Target, an HMA domain-containing protein from Bacteroidota (possibly a single domain of it): MIEVFKTNVSARHHARLLLARIHHTFSDYRATFDLDDCDRILRVEHPSGFIPPAGLIALVRAAGFEAEVLPDDV

Starting antibody Fv: VH: EVQLVQSGAEVKKPGSSVKVSCKASGGTFRDYNISWVRQAPGQGLEWMGGIISLTGKINYAQKFQGRVTITADESTSTAYMELSSLRSEDTAVYYCARLDFFLLLFGSWGQGTLVTVSS VL: NFMLTQPHSVSESPGKTVTISCTRSSGSIDLDLIYWYQQRPGSAPTTVIYRYDKLPSGVPDRFSGSIDSSSNSASLTISGLKTEDEADYYCQSWGDSPATWVFGGGTKLTVL

In silico complex, binder last:
């Protein structure tokens, strides 16, 4: 499964710290940021299962940023 | 293990200010968010505000905006909450609480600080 | 802006099972994590459930958490009730900003 989030993460070092925390908390997830995108995209893959959004949203918000689920057809 | 130790009880007069400290032990300061929650006698829990240690961002509950100031000292792993223009309805136990930012797995609460506002 | 609604009180006998509800008034419960706190009289709150259904170290596994998307609610379930479980219980979720917390009104559990 793939989930895509709009974020307000802009600094590369914040994105790096968030990715480390995401991979620690959700060890089966693969996450990347596209900070060049106007929506500062967080993309998360879970090859073998589902991606409930609440944990990822909470983790990004706990860092002081915002995340919202983007529809696949954006 | 992480422990949160708060400053001692205080008795204050109306119109004054109080500053409560919350010292955290264990872990890296940037791995934790600190929130302040109060509880008036016989009442429920009420969030006042918090600090996000990773960015230093501070958020206040709208009810307390303008009267509460939250600060932190990373070198001593201590958070502070100052409430100004005290009134009798500010009599409460004030708690700090910690959310492990890294895993979102475990919260710790301080022992509480009783603040009594009386004339 | 939303509210978390809990029953004011619940009671049950030792050895039985109790469920405490927490209903979210607006926005999906699936998008904002639920936490549960226990507070014994005269004591600080302690976390008994985090991230909907997870137990912190040292919390007995007779405590469990769940959510129901269709009713937009969370539940704390305590099986094998003990007199030491007599306490106030609060649910909590995230508000409109990243660090904003919203508490339920609390539920007094009496173990008779």
């Amino acid at each position: 499964m793939i989930e895509v989030f709009k974020t307000n993460v802009s600094a590369r070092h914040h994105a790096r710290l968030l990715l480390a925390r995401i991979h620690h908390t959700f060890s089966d997830y693969r996450a990347t940021f596209d900070l060049d995108d106007c929506d500062r995209i967080l993309r998360v893959e879970h090859p073998s299962g589902f991606i409930p959004p609440a944990g990822l949203i909470a983790l990004v918000r706990a860092a002081g940023f915002e995340a919202e689920v983007l529809p696949d057809d954006v | 293990e992480v422990q949160l130790v708060q400053s001692g009880a205080e008795v204050k007069k109306p119109g004054s200010s109080v500053k409560v400290s919350c010292k955290a032990s264990g872990g890296t300061f940037r791995d934790y968010n600190i929130s302040w929650v109060r509880q008036a006698p016989g009442q429920g829990l009420e969030w006042m505000g918090g600090i996000i240690s990773l960015t230093g961002k501070i958020n206040y509950a709208q009810k307390f905006q303008g009267r509460v100031t939250i600060t932190a000292d990373e070198s001593t792993s201590t958070a502070y909450m100052e409430l100004s223009s005290l009134r009798s309805e500010d009599t409460a136990v004030y708690y700090c609480a910690r959310l492990d930012f890294f895993l979102l797995l475990f919260g710790s609460w301080g022992q509480g600080t009783l603040v009594t506002v009386s004339s | 802006n939303f509210m978390l609604t809990q029953p004011h009180s619940v009671s049950e006998s030792p050895g039985k099972t109790v469920t405490i509800s927490c209903t979210r008034s607006s926005g999906s419960i699936d998008l904002d994590l639920i936490y549960w706190y226990q507070q014994r009289p005269g004591s600080a709150p302690t976390t008994v459930i985090y991230r909907y259904d997870k137990l912190p170290s040292g919390v007995p596994d007779r405590f469990s958490g769940s959510i129901d998307s269709s009713s937009n609610s969370a539940s704390l379930t305590i099986s094998g009730l003990k007199t030491e479980d007599e306490a106030d219980y609060y649910c909590q979720s995230w508000g409109d900003s990243p660090a904003t917390w919203v508490f339920g009104g609390g539920t007094k559990l009496t173990v008779l």

The site was mostly helical, spanning target residues H14 to F26 and P53 to V69. A stretch rich in small residues (A54, G55, A58, A62, A63) included the charged R61 and led into the G64–E66 loop.

Binder residues are marked HC (heavy chain) or LC (light chain) and numbered sequentially along each chain; unmarked residues are the target's. All structures and binding changes were computed, not observed.

## Design 1

The HC F101L/LC L33I/LC S97V mutant was predicted to bind less avidly than the starting incumbent, which stayed. HC F101 had rested against R21, A62 and A63, and LC L33 against A54, G55 and A58, while LC S97 was peripheral. The mutant could not be placed reliably, leaving the cause open.

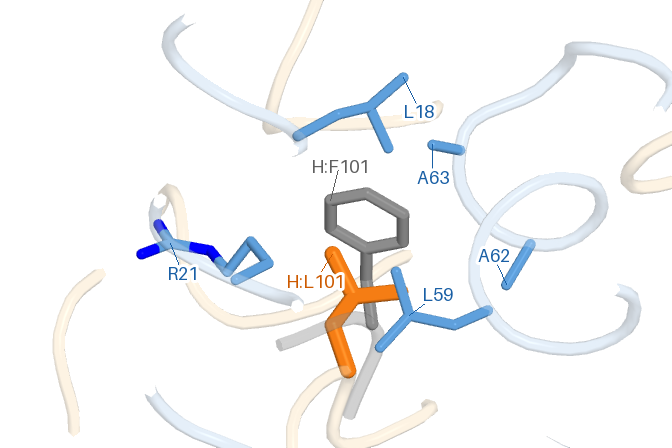
HC F101L near R21, A62 and A63, with the old side chain gray, the new one orange and target residues blue. Each close-up shows one of several predicted models, with close polar atoms joined by dashes; the text follows the consensus of the predictions, so the two can differ.

## Design 2

With HC L54D/HC T55V/LC D96Y in place, predicted binding fell sharply. HC L54 had touched A63, HC T55 had touched F65, and LC D96 had made a backbone hydrogen bond to R61. No dependable pose emerged, though putting a carboxylate at a nonpolar contact may have been costly.

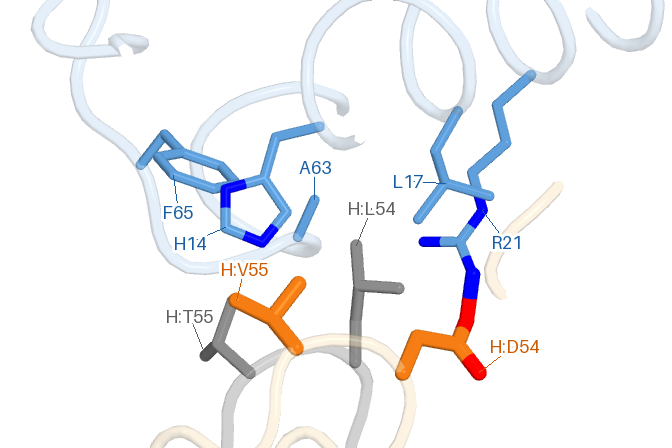
HC L54D/HC T55V beside L17, A63 and F65.

## Design 3

In the presence of HC I52V/LC W94H, modelled binding appeared enhanced, giving a new incumbent. HC V52 kept A63 but lost G64, and LC H94 kept A62 while trading A58 for R61. LC A99 gained a backbone-to-backbone hydrogen bond with R61, and HC D31 lost its salt bridge to R21. The smaller side chains perhaps let the LC loop settle closer.

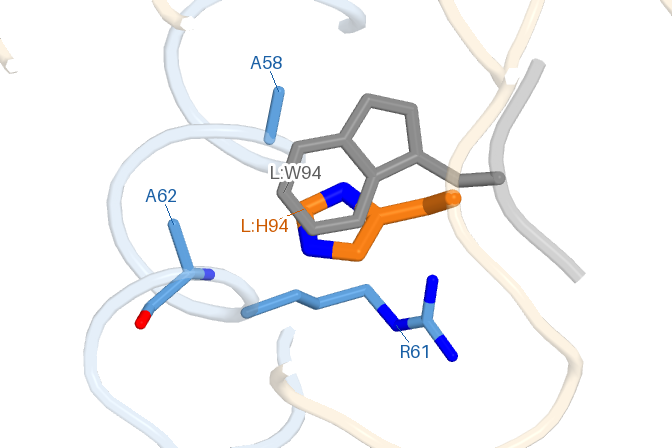
LC W94H with A58, R61 and A62.

## Design 4

Predicted affinity class for LC G95W/LC S97G: severely compromised. The LC G95 backbone had hydrogen-bonded to R61, which LC S97 only brushed. The mutant's placement was uncertain, but tryptophan may have lacked the room or backbone freedom to replace that glycine.

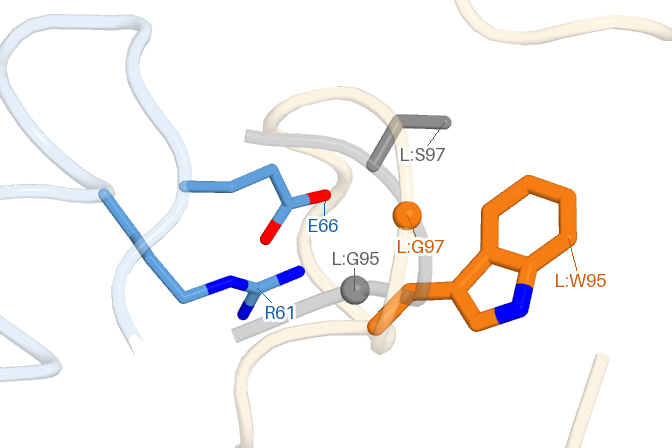
LC G95W/LC S97G laid onto the incumbent's pose, near R61 and E66.

## Design 5

The LC D32N mutant was expected to bind more avidly and became the incumbent. The aspartate, originally salt-bridged to R61, had by now only grazed it; the asparagine grazed A54. LC S97 gained a backbone hydrogen bond to R61, while LC H94 lost R61 and A62. Removing a poorly paired charge plausibly lowered the cost of shedding water.

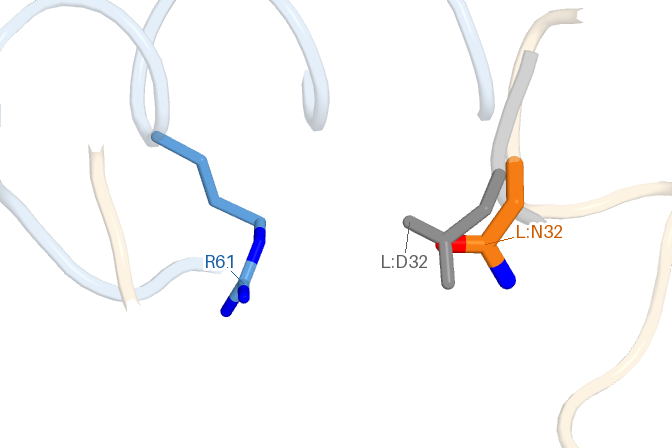
LC D32N beside R61.

## Design 6

With HC F101L/HC F102L/LC S97D in place, computed binding stayed about level, and the incumbent stood. HC L101 held R21 but lost A62. HC L102 kept H24 and added R21 and a backbone hydrogen bond to T25, while LC D97 preserved the backbone bond to R61. Neither aromatic ring seemed essential.

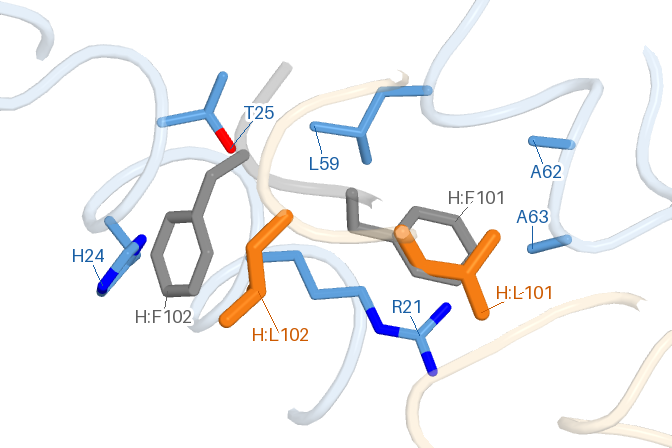
HC F101L/HC F102L with R21, H24, T25 and A62.

## Design 7

In the presence of HC V52T/HC L54F/HC F101R, modelled binding appeared greatly diminished. The replaced residues had lain against A63, L17 and the R21–A62 pair, respectively. No reliable complex resulted; repulsion between the new arginine and R21 was one possible cause.

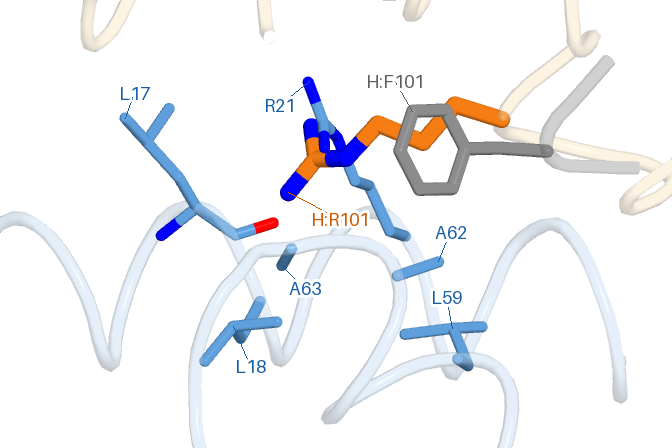
HC F101R overlaid on the incumbent's pose, near R21, A62 and A63.

## Design 8

Predicted affinity class for HC L104F/LC L33I/LC H94V: severely compromised. HC F104 kept L59 and reached T25, but LC I33 lost G55, and LC V94 gave up A58 to merely skim R61. The LC S97 bond to R61 also disappeared. Together the new shapes probably fitted the alanine-rich helix less closely.

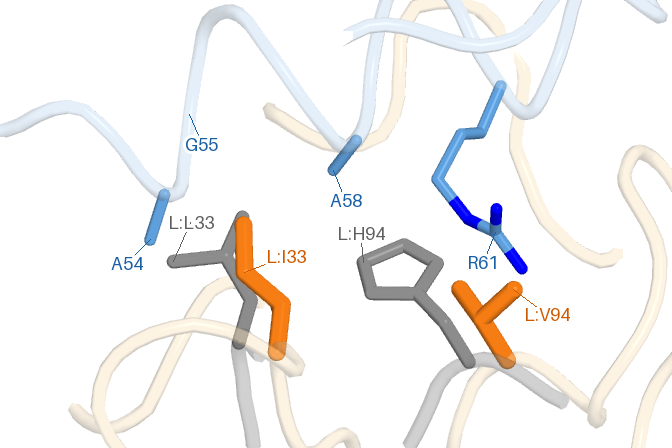
LC L33I/LC H94V with A54, G55, A58 and R61.

## Design 9

The LC W101Y mutant was predicted to bind much as the incumbent did and was not kept. Either ring made only glancing contact with A62, which may explain why the exchange mattered little.

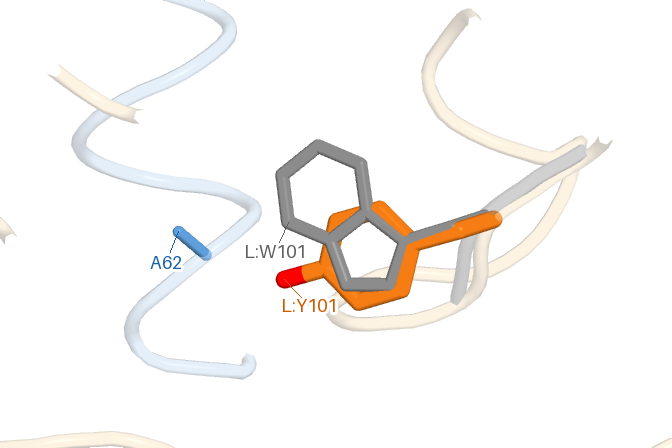
LC W101Y next to A62.

## Design 10

With HC L99F/LC D30G/LC P98V in place, predicted binding rose, and all three were carried forward. HC F99 sat against A62, which leucine had scarcely reached. LC G30 remained marginal near A54, and LC V98 retained proline's contacts with R61 and G64–E66. Fuller packing over A62 was a plausible, though not isolated, contributor.

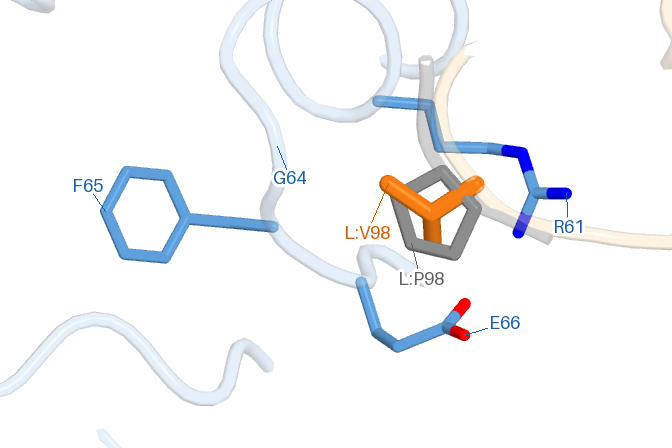
LC P98V with R61, G64, F65 and E66.

## Design 11

In the presence of HC N33R/HC F102H/LC L31Q, computed binding appeared much weaker. HC R33 lost asparagine's hydrogen bond to the A62 backbone, and LC Q31 lost leucine's packing against P53 and I57. HC H102 gained a hydrogen bond to H24, apparently too little to offset losing both a polar and a hydrophobic anchor.

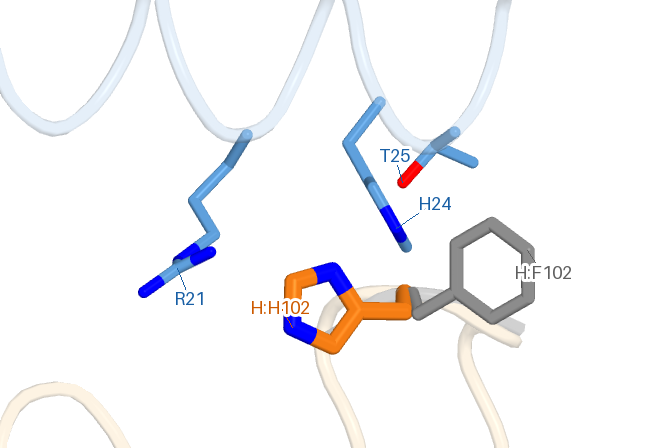
HC F102H with R21, H24 and T25.

## Design 12

Predicted affinity class for HC I58A/HC F101V/HC F102L: improved, making this the incumbent. HC V101 kept R21 and A62 but released A63 and T25. HC L102 exchanged packing against T25 for R21, retaining H24 and the backbone bond to T25. HC position 58 made no steady contact either way. Elsewhere, HC L104 reached A58 and LC N32 hydrogen-bonded to R61, suggesting that reduced bulk let neighbouring loops reseat.

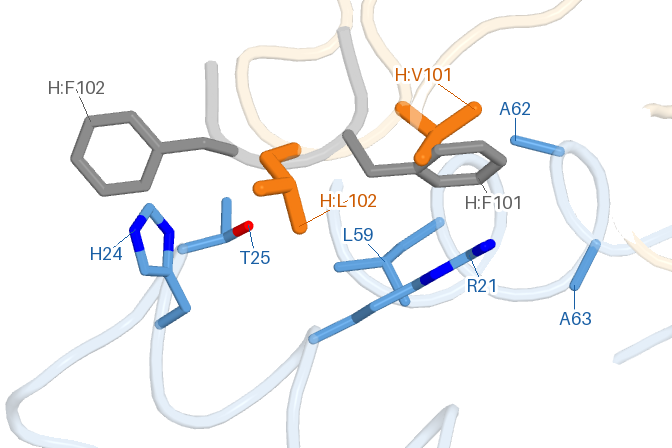
HC F101V/HC F102L with R21, H24, T25 and A62.

## Design 13

The HC L102V/HC L104N/LC L33N mutant was expected to bind far less avidly than the incumbent. HC L102 had met R21 and H24, while the other two leucines had together covered A54, G55, A58 and L59. No trustworthy pose was found, but polar amides would likely suit that nonpolar patch poorly.

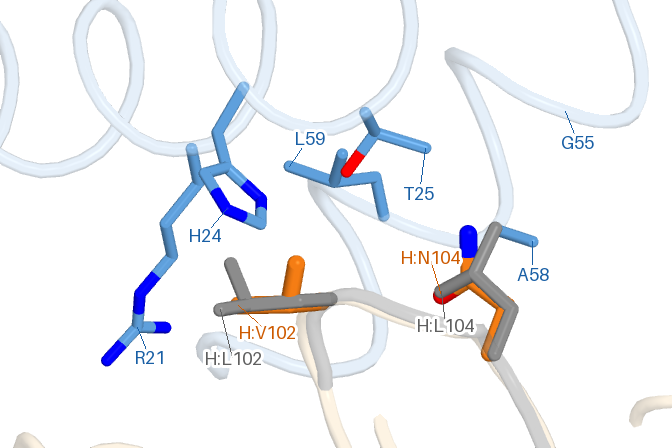
HC L102V/HC L104N near R21, H24, A58 and L59.

## Design 14

With LC V98T in place, modelled binding held roughly level, so valine stayed. The similarly shaped threonine preserved packing along G64–E66 and added side-chain and backbone hydrogen bonds to E66. These may simply have replaced bonds to water.

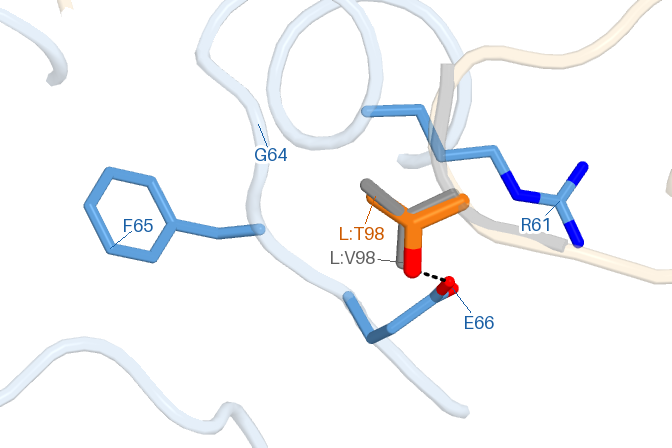
LC V98T beside G64, F65 and E66.

## Design 15

In the presence of LC N32T/LC L33I, predicted binding appeared sharply diminished. LC T32 lost the hydrogen bond to R61. LC I33 still covered A54, G55 and A58, but neighbouring LC L31 came away from P53 and I57. Two adjacent β-branched residues may have distorted the loop.

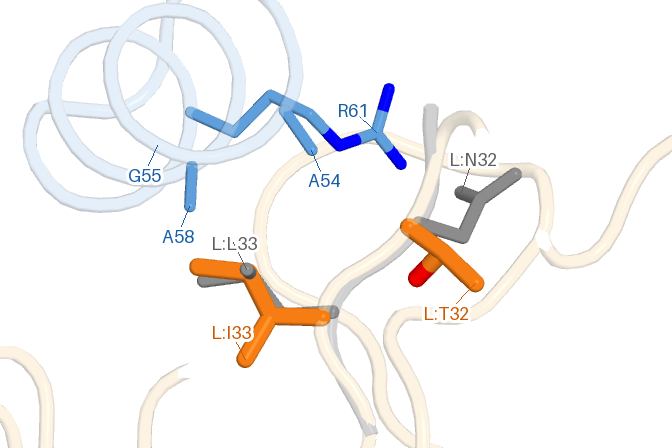
LC N32T/LC L33I with A54, G55, A58 and R61.

## Final design and site preferences

Design 12 was the overall best, with a confidently modelled interface and far better predicted binding than the start. It carried HC I52V/I58A/L99F/F101V/F102L and LC D30G/D32N/W94H/P98V.

Final sequence: VH: EVQLVQSGAEVKKPGSSVKVSCKASGGTFRDYNISWVRQAPGQGLEWMGGIVSLTGKANYAQKFQGRVTITADESTSTAYMELSSLRSEDTAVYYCARFDVLLLLFGSWGQGTLVTVSS VL: NFMLTQPHSVSESPGKTVTISCTRSSGSIGLNLIYWYQQRPGSAPTTVIYRYDKLPSGVPDRFSGSIDSSSNSASLTISGLKTEDEADYYCQSHGDSVATWVFGGGTKLTVL

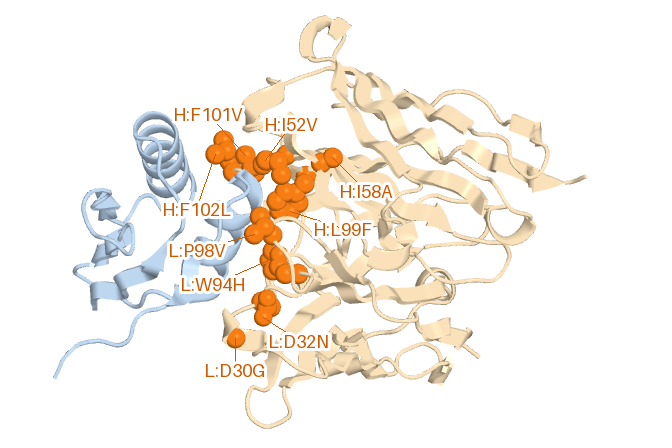
The final complex, with the target pale blue, the binder pale orange and side chains differing from the start as orange spheres.

The predictions favored close nonpolar cover of the alanine-rich helix: leucines at LC 31, LC 33 and HC 104, phenylalanine at HC 99 over A62, and HC V52 and HC L54 by A63. LC H94 added contact with A58. Aliphatic residues sufficed at HC 101 and HC 102 beside R21, and either valine or threonine at LC 98 suited the G64–E66 loop. The favored polar partners were neutral: HC N33 for the A62 backbone and LC N32 for R61.

The predictions disfavored designs with charge at HC 54 or HC 101, amides replacing the helix-covering leucines, β-branching at LC 32, LC 33 or LC 94, or extra bulk at HC 33, HC 104 or LC 95. Each of these came with other mutations, so individual blame remained an inference.